The target is a bacterial methylated-DNA--protein-cysteine methyltransferase.

Target sequence: MKKRFSYQTKIGNIYITEDKSSIVGINFKKPLTPAEEVETLLMREAFTQIEEYLAGRRKEFRLPLKPKGTYFQEKVWEELQKIPYGHTVSYKEIAQAIGQPKAMRAVGQANNKNNIAICIPCHRVISADGKLSGYAGGVKVKQFLLDLEREVIKKEGIKNAI

Starting antibody Fv, numbered sequentially along each chain: VH: QVQLVQSGAELKKPGSSVKVSCKASGYRFRYMLLNWVKQAPGQGLEWIGRIFGFLSAAHYNQDFKDKATLTVDKSTNTAYMELSSLRSEDTAVYYCARDDGLALVDWGQGTLVTVSS VL: DIQMTQSPSTLSASVGDRVTITCKASENELLTPSWYQQKPGKAPKLLIYGDDKLQTGVPSRFSGSGSGTDFTLTISSLQPDDFATYYCGQSYPLTWTFGQGTKVEVK

Computed backbone of the complex, before any changes:
């Protein structure tokens, strides 16, 4: 049986789902899939890292993530995890990276079905024209996460001569 | 220390192609976002496109999508820009520059490409 | 795409002058322009990033400011080393747009 627990963050409630000692979900709405409502040590660690990220103190996550989907979805989600903090890519760039340059729409659908929000950075993927669309937490949350990352980079400087 | 070292000047005939290299050091290539910029003689800076070292995927200025092809070779930490079907208006200095998300922080020395009959 | 309109295109000045260069964006977005200096035969050099932050190693006589669509590079007291061409640049998430440049020349 999967285990699930909710946490309140400054961007709203999140629901963390664990299966067999791996994080399989971080969602902004309570998932409909069955789960035992219990907090685990892994969930507390995941929440701690998310809070550090939201505070601008964490750029990378160190968690056992196991997103489950079709082979295509998992390839997309694997590529998303390569996008560096503070950078964005287009859906077309992801399609090129997975070797299917014509599959932009399918990449967008896979991006929107990302079950592990924040930690798999689907918020870093945008339309070729720069518009924000298609995020599980809504466009406002997506914009907030992108602005957060930009502000952190801005404060830390681009190039320190120290 | 990040360094971007570009290949040397090229003299080309109309209709040919050229491949300009940009070898990166002093930064993890996985995190490197490189932009290419054109500067025709006496002119300003014109953005061509960008490429991530880790994705091998590029995004182009519409004006250059049929002119330029951006690639990377991860084994040598080198980015390439190929210009096809060269014409006299392609005569310019071409720069590669590292993008850190806010600005172009490190620039190559530039590569002069001259197209003349 | 965002257009960056830079003015003036050419500016004659003397050592010691206060120099102001402006850059206007075509759209009101969350813009964080950067400023570059270029001397003849050399690559551009980053001066200002995040609209007002001085790149390390750049003299404090350079400053940036701006709000909305209007951005300014200021040289408080022009030095001989500052005769050059200046560009503003803006990265709109996936693309770069530059102003057309301002050449600062000896009066």
């Amino acid at each position: 049986m999967k285990k699930r627990f909710s946490y309140q963050t400054k961007i709203g409630n999140i629901y963390i789902t664990e299966d067999k000692s791996s994080i399989v979900g971080i969602n902004f709405k309570k998932p409909l899939t069955p789960a035992e409502e219990v907090e685990t040590l892994l969930m507390r660690e995941a929440f701690t890292q998310i809070e550090e990220y939201l505070a601008g103190r964490r750029k990378e996550f160190r968690l056992p993530l196991k997103p489950k989907g079709t082979y295509f979805q998992e390839k997309v989600w694997e590529e998303l995890q390569k996008i560096p903090y503070g950078h964005t890519v287009s859906y077309k760039e992801i399609a090129q990276a997975i070797g299917q340059p014509k599959a932009m729409r399918a990449v967008g659908q896979a991006n929107n079905k990302n079950n592990i929000a924040i930690c798999i950075p689907c918020h870093r993927v945008i339309s070729a024209d720069g518009k924000l669309s298609g995020y599980a937490g809504g466009v406002k949350v997506k914009q907030f996460l992108l602005d957060l990352e930009r502000e952190v980079i801005k404060k830390e400087g681009i190039k320190n001569a120290i | 220390q990040v360094q971007l070292v570009q290949s040397g000047a090229e003299l080309k005939k109309p209709g040919s192609s050229v491949k300009v290299s940009c070898k990166a050091s002093g930064y993890r290539f996985r995190y490197m976002l490189l932009n290419w910029v054109k500067q025709a003689p006496g002119q300003g800076l014109e953005w061509i496109g960008r490429i991530f070292g880790f994705l091998s995927a590029a995004h182009y200025n519409q004006d250059f999508k049929d002119k330029a092809t951006l690639t990377v070779d991860k084994s040598t930490n080198t980015a390439y820009m190929e210009l096809s079907s060269l014409r006299s208006e392609d005569t310019a200095v071409y720069y590669c520059a590292r993008d850190d998300g806010l600005a172009l922080v490190d620039w190559g020395q530039g590569t002069l490409v001259t197209v003349s009959s | 795409d965002i257009q960056m309109t830079q003015s003036p295109s050419t500016l004659s000045a003397s050592v010691g002058d206060r120099v102001t260069i402006t850059c206007k964006a075509s759209e009101n977005e969350l813009l964080t322009p950067s400023w570059y200096q270029q001397k003849p035969g050399k690559a551009p050099k980053l001066l200002i990033y995040g609209d007002d932050k001085l790149q390390t190693g750049v003299p404090s006589r350079f400053s940036g400011s701006g709000s909305g669509t209007d951005f300014t590079l200021t040289i408080s007291s022009l030095q001989p080393d500052d005769f050059a061409t200046y560009y503003c640049g803006q990265s709109y998430p996936l693309t770069w747009t530059f102003g057309q440049g301002t050449k600062v020349e000896v009066k």

All structures and outcomes here come from computational prediction, and none has been tested by experiment.

The first mutant combines heavy Arg28Gln and Val105Leu with light Thr32Ile, and the modelled interface improves. In CDR-L1, Thr32 only grazes target Arg150 and Lys154, whereas the more hydrophobic Ile32 rests against both, probably along their aliphatic stems. Light Asp51 also gains a salt bridge to Lys154. Heavy position 28 has no stable contact before or after, and heavy 105 loses its contact with target Ile158. Ile32 is the likeliest contributor, though it is not tested alone. All three replacements are carried forward, making this mutant the parent.

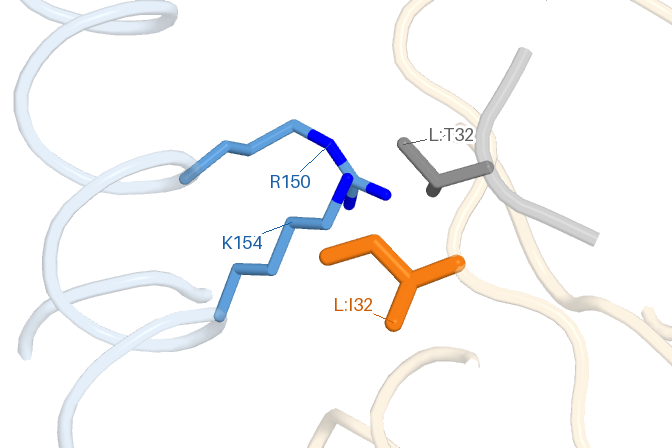
Light Thr32Ile beside target Arg150 and Lys154, with the old side chain in gray, the new one in orange and target residues in blue. Only one of the repeated predictions is pictured each time, with dashes for its possible hydrogen bonds; the description keeps to bonds found in a majority of the models.

Heavy Tyr27Leu and Leu55Ile, together with light Pro93Ser, rank far lower than the parent. In the parent, Tyr27 touches target Asn160, and Leu55 in CDR-H2 occupies a hydrophobic patch of target Val89, Ile94 and Ala97. Pro93 in CDR-L3 contacts target Ile126 and Gly130 and hydrogen-bonds through its backbone to Thr88. The mutant cannot be placed reliably on the target. Altered branching at 55 or a looser loop without proline could be responsible, and the parent stays.

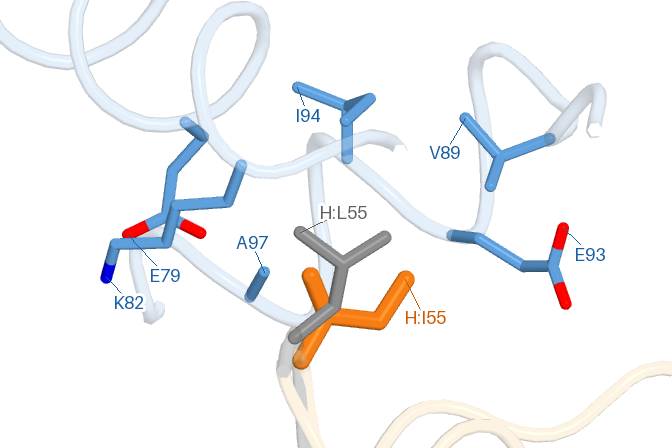
Heavy Leu55Ile with target Glu79, Lys82, Val89, Glu93, Ile94 and Ala97.

Light Ile32Pro with light Leu94Phe gives a large predicted loss. The parent's Ile32 lies against target Arg150 and Lys154, and its Leu94 sits among target Thr88, Val89, Ile126 and Ala128. The mutant's binding geometry is too uncertain to yield new contacts. Proline may distort CDR-L1, or phenylalanine may crowd the leucine's site. Neither is kept.

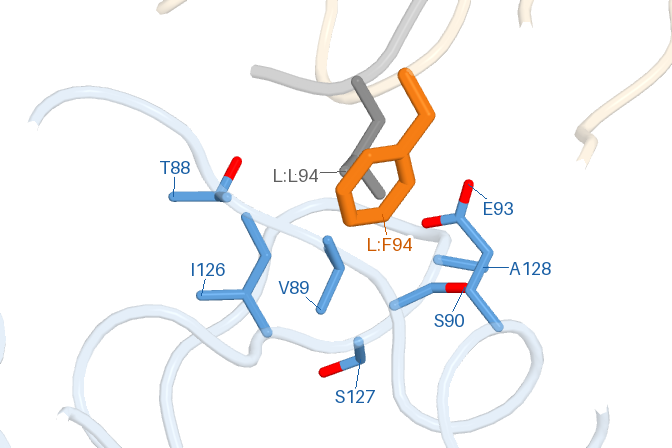
Light Leu94Phe with target Thr88, Val89, Ser90, Glu93, Ile126, Ser127 and Ala128.

With heavy Gly26Asn and light Tyr92Asp, predicted affinity falls sharply. Heavy position 26 makes no lasting contact in either form. Tyr92 in CDR-L3 lies against target Arg150, but the shorter Asp92 hardly reaches it and forms no salt bridge despite the opposite charge. The backbone hydrogen bond from light Leu30 to Arg150 also disappears, and light Pro93 and Leu94 lose some packing. The ring may matter more than charge here, although an effect of Asn26 on its own loop is possible. The parent is retained.

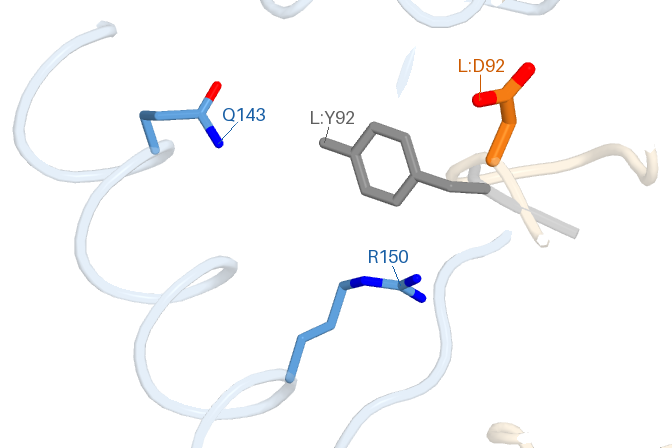
Light Tyr92Asp with target Gln143 and Arg150.

The CDR-H3 mutant carrying heavy Asp100Tyr and Gly101Asn is a better predicted binder. Both original residues merely brush the target. Tyr100 spreads against target Ile158, Asn160 and Ala161 and hydrogen-bonds to the Asn160 backbone, while Asn101 contacts target Ile153 and bonds to the Gly157 backbone. Heavy Asp99 and Leu102 now engage target His87, which heavy Phe52 releases. Larger side chains with polar tips appear to suit the exposed backbone of the target's C-terminal stretch. The pair shares the credit and enters the parent.

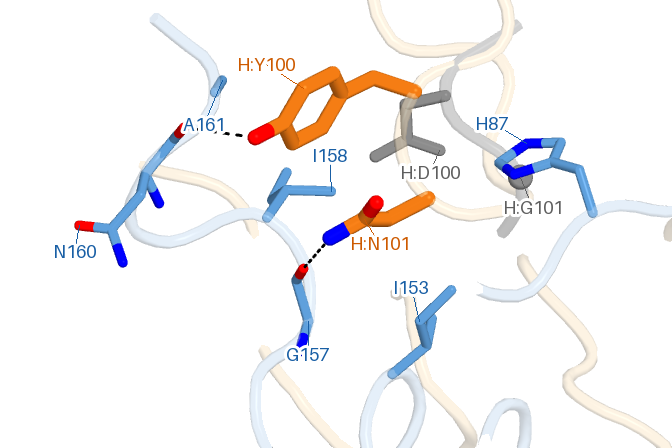
Heavy Asp100Tyr and Gly101Asn with target His87, Ile153, Gly157, Ile158, Asn160 and Ala161.

Light Asp51Thr leaves the ranking essentially unchanged. Asp51 in CDR-L2 forms a salt bridge with target Lys154, which the neutral threonine scarcely touches. Light Leu94 gains contact with target Ser90, which may offset the loss. The parent keeps Asp51.

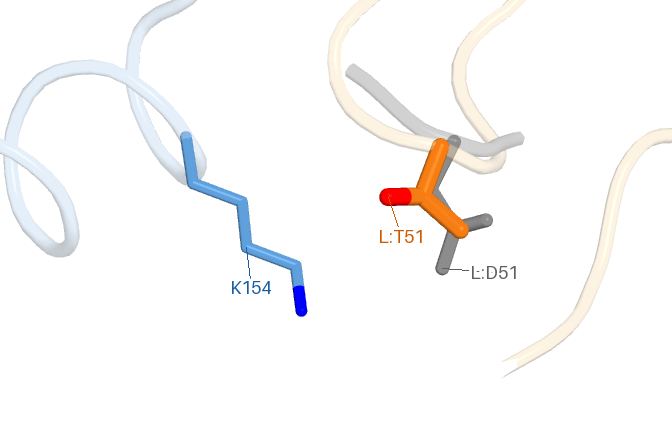
Light Asp51Thr beside target Lys154.

Predicted affinity rises with heavy Phe52Leu. The CDR-H2 phenylalanine contacts target Pro84 and Val89; leucine keeps Val89 and exchanges Pro84 for Glu93. Nearby, heavy Leu55 gains contact with Val89. A smaller, more flexible hydrophobic side chain may let the loop settle more closely around this valine. The mutant becomes the parent.

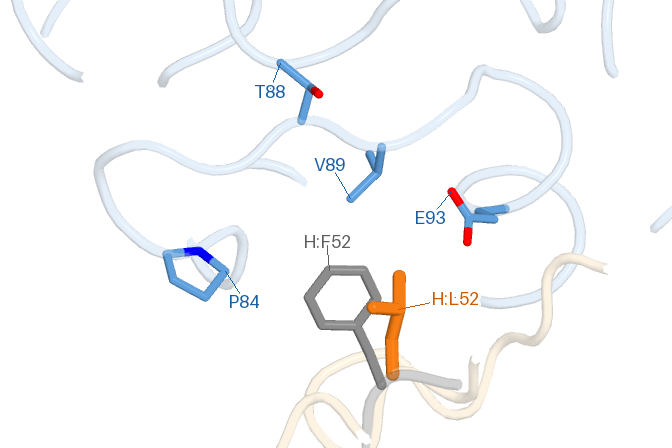
Heavy Phe52Leu with target Pro84, Thr88, Val89 and Glu93.

Light Asp51Thr, now made in the parent containing heavy Leu52, ranks lower. Again the salt bridge to target Lys154 gives way to a marginal contact, this time with no gain elsewhere. The charge pair probably helps, but the earlier neutral result suggests that its value is limited or depends on context. Asp51 remains.

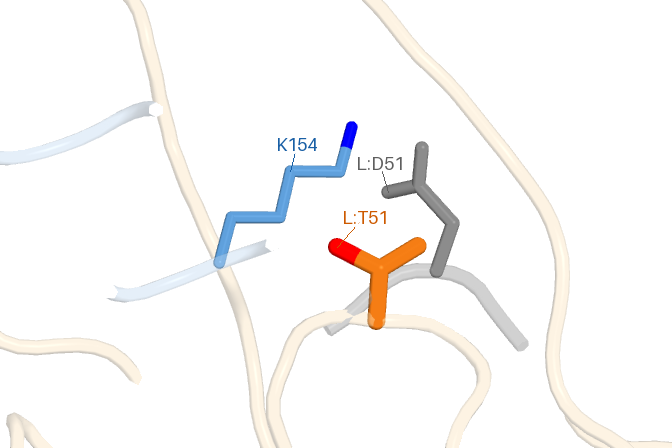
Light Asp51Thr and the target residue Lys154.

Heavy Asn101Ile paired with light Tyr92Gln produces a predicted loss. Ile101 keeps target Ile153 and adds Ile158, but its side chain cannot make the hydrogen bond to the Gly157 backbone. Gln92 trades ring packing against target Arg150 for a hydrogen bond from its own backbone, and light Ser91 gains a similar bond. Heavy Tyr27 and light Ile32 and Leu94 each lose some packing. The new interactions apparently do not compensate, and both replacements are dropped.

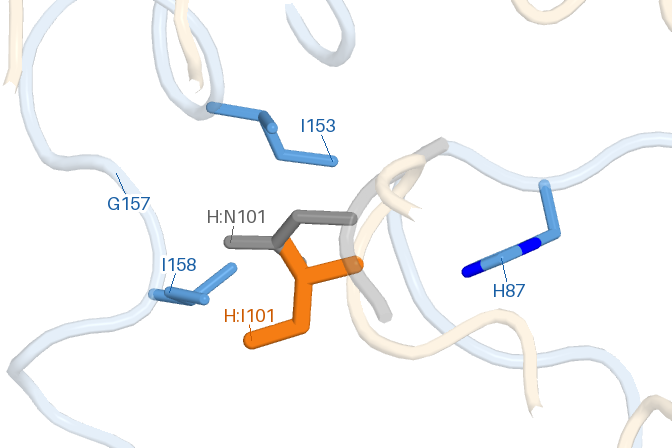
Heavy Asn101Ile with target His87, Ile153, Gly157 and Ile158.

The modelled interface deteriorates markedly with heavy Leu105Phe. Leu105 only skims target Ile158 and Ala161, and phenylalanine likewise only skims Ile158. However, heavy Asn101 loses its bond to the target Gly157 backbone, and light Lys53 loses contact with target Lys155. The effect is probably indirect, with a bulky ring at the base of CDR-H3 displacing residues that do engage the target. Leu105 is kept.

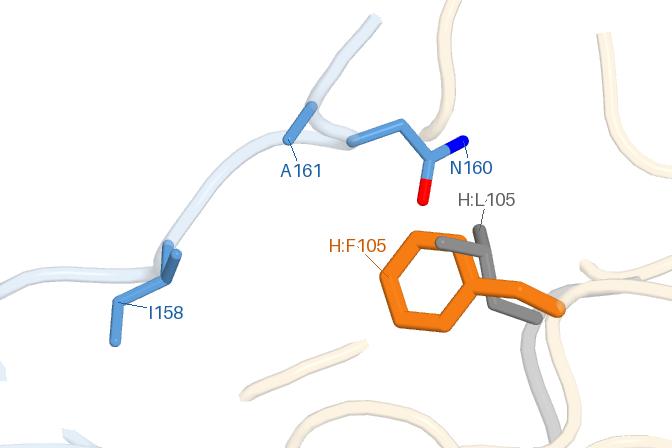
Heavy Leu105Phe with target Ile158, Asn160 and Ala161.

Light Leu30Trp is a poorer predicted binder than the parent. Leu30 in CDR-L1 lies along a target helix, against Asp147, Arg150 and Glu151. Tryptophan preserves the backbone hydrogen bond to Arg150 but loses that packing, and heavy Leu102 parts from target His87. The indole seems to fit the helix surface less well despite its size, and it is not adopted.

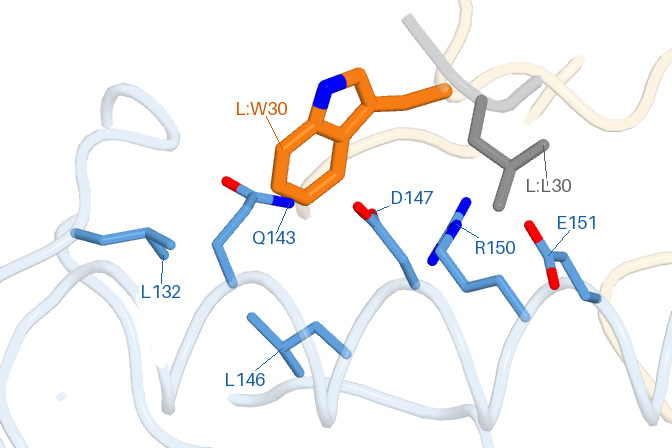
Light Leu30Trp with target Leu132, Gln143, Leu146, Asp147, Arg150 and Glu151.

A mutant with light Leu30Asp, Leu31Ile and Leu94Ile ranks lower. Like tryptophan, Asp30 retains only the backbone bond to target Arg150, and it brings negative charge near target Asp147 and Glu151. Ile31 loses the backbone hydrogen bond that Leu31 makes to target Lys154, and the light Asp51 salt bridge goes too. Ile94 keeps target Thr88, Val89 and Ala128 but misses Ser90 and Ile126. Each site loses something, so no single cause stands out, and the parent is unchanged.

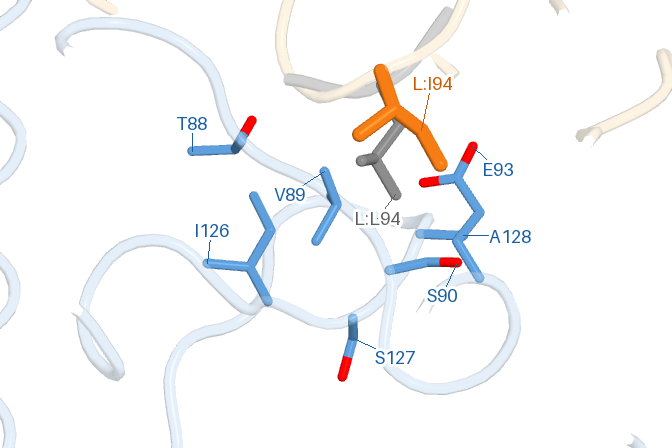
Light Leu94Ile with target Thr88, Val89, Ser90, Glu93, Ile126, Ser127 and Ala128.

Heavy Asp99Asn causes a steep fall in predicted affinity. Asp99 in CDR-H3 hydrogen-bonds to target His87, whereas the similarly sized asparagine makes only slight contact. Light Ile32 also loses target Ile153. A carboxylate is a stronger hydrogen-bond acceptor than an amide, which may explain why so conservative a replacement costs so much. The parent retains Asp99.

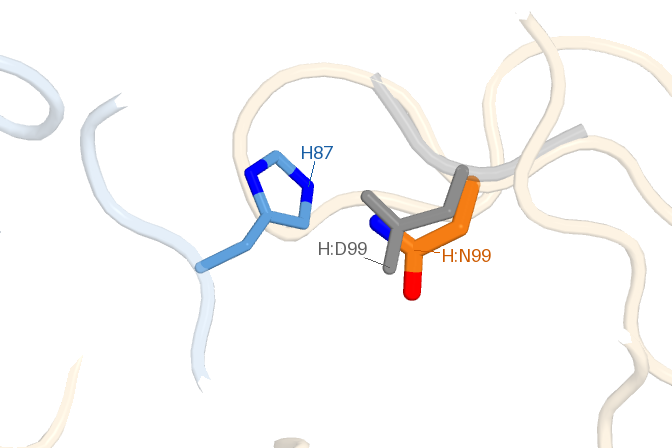
Heavy Asp99Asn beside target His87.

When heavy Leu52Pro and Tyr100Phe accompany light Asp51Pro, the modelled interface deteriorates greatly. Pro52 loses target Val89 and Glu93, and heavy Leu55 loses target Lys82. Phe100 preserves the ring's contacts with target Ile158, Asn160 and Ala161 but, lacking the hydroxyl, makes no bond to the Asn160 backbone. Pro51 touches target Lys154 without a salt bridge. Either proline could also strain its loop, so the loss cannot be apportioned. None is carried forward.

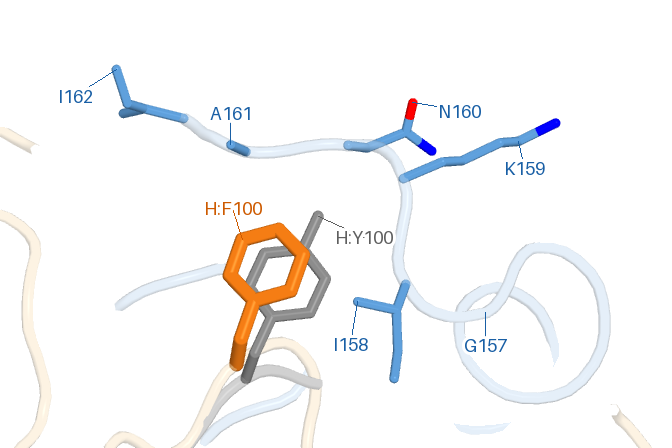
Heavy Tyr100Phe with target Gly157, Ile158, Lys159, Asn160, Ala161 and Ile162.

Heavy Phe54Tyr ranks lower and is not retained. Phe54 in CDR-H2 rests against target Lys82 and Pro84, and tyrosine keeps both while adding Ile83. The contacts do not explain the loss, although partly burying a hydroxyl without a hydrogen-bond partner could be unfavorable.

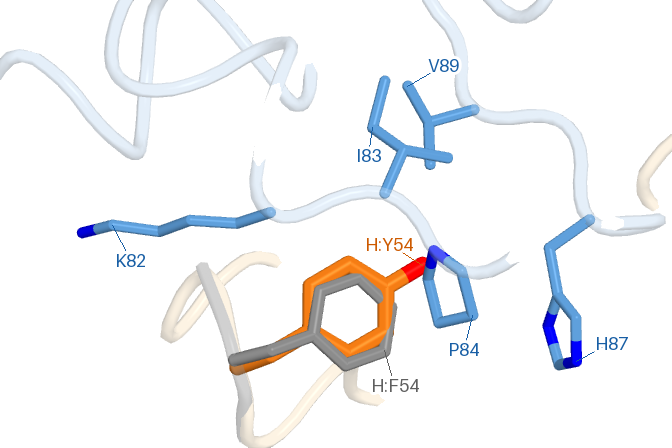
Heavy Phe54Tyr with target Lys82, Ile83, Pro84, His87 and Val89.

The best design overall is the parent established by heavy Phe52Leu. It also carries heavy Arg28Gln, Asp100Tyr, Gly101Asn and Val105Leu and light Thr32Ile. It ranks far higher than the starting Fv, and its interface is modelled with confidence.

Final design: VH: QVQLVQSGAELKKPGSSVKVSCKASGYQFRYMLLNWVKQAPGQGLEWIGRILGFLSAAHYNQDFKDKATLTVDKSTNTAYMELSSLRSEDTAVYYCARDYNLALLDWGQGTLVTVSS VL: DIQMTQSPSTLSASVGDRVTITCKASENELLIPSWYQQKPGKAPKLLIYGDDKLQTGVPSRFSGSGSGTDFTLTISSLQPDDFATYYCGQSYPLTWTFGQGTKVEVK

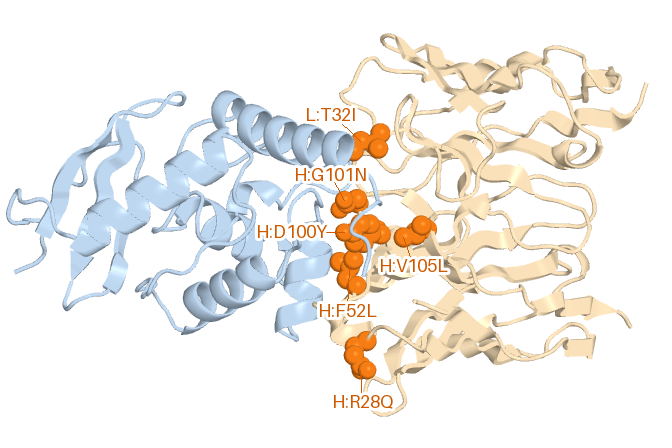
The whole final complex, with the target in pale blue, the binder in pale orange and side chains that differ from the start as orange spheres.

Around target Pro84, Val89 and Ala97, the predictions favor hydrophobic side chains, with leucine at heavy 52 and 55 and phenylalanine at heavy 54. Light Pro93 and Leu94 cover the neighboring Thr88 and Ile126. Heavy Arg50, never varied, pairs with target Glu93 and bonds to the Thr88 backbone. Target His87 is best served by the carboxylate of heavy Asp99.

Along the target helix from Asp147 to Lys154, the predictions favor nonpolar or aromatic packing from light Leu30, Ile32 and Tyr92, with less consistent support for an acidic light 51 opposite Lys154. The C-terminal stretch from Gly157 to Ala161 suits side chains that both pack and hydrogen-bond to backbone, as heavy Tyr100 and Asn101 do.

Single replacements argue against extra bulk at heavy 105 or light 30, a hydroxyl at heavy 54 and an amide at heavy 99. New prolines in the contact loops, aspartate at light 30 or 92 and departures from light Leu94 also accompany predicted losses, but only in combined mutants, so those cautions are less certain.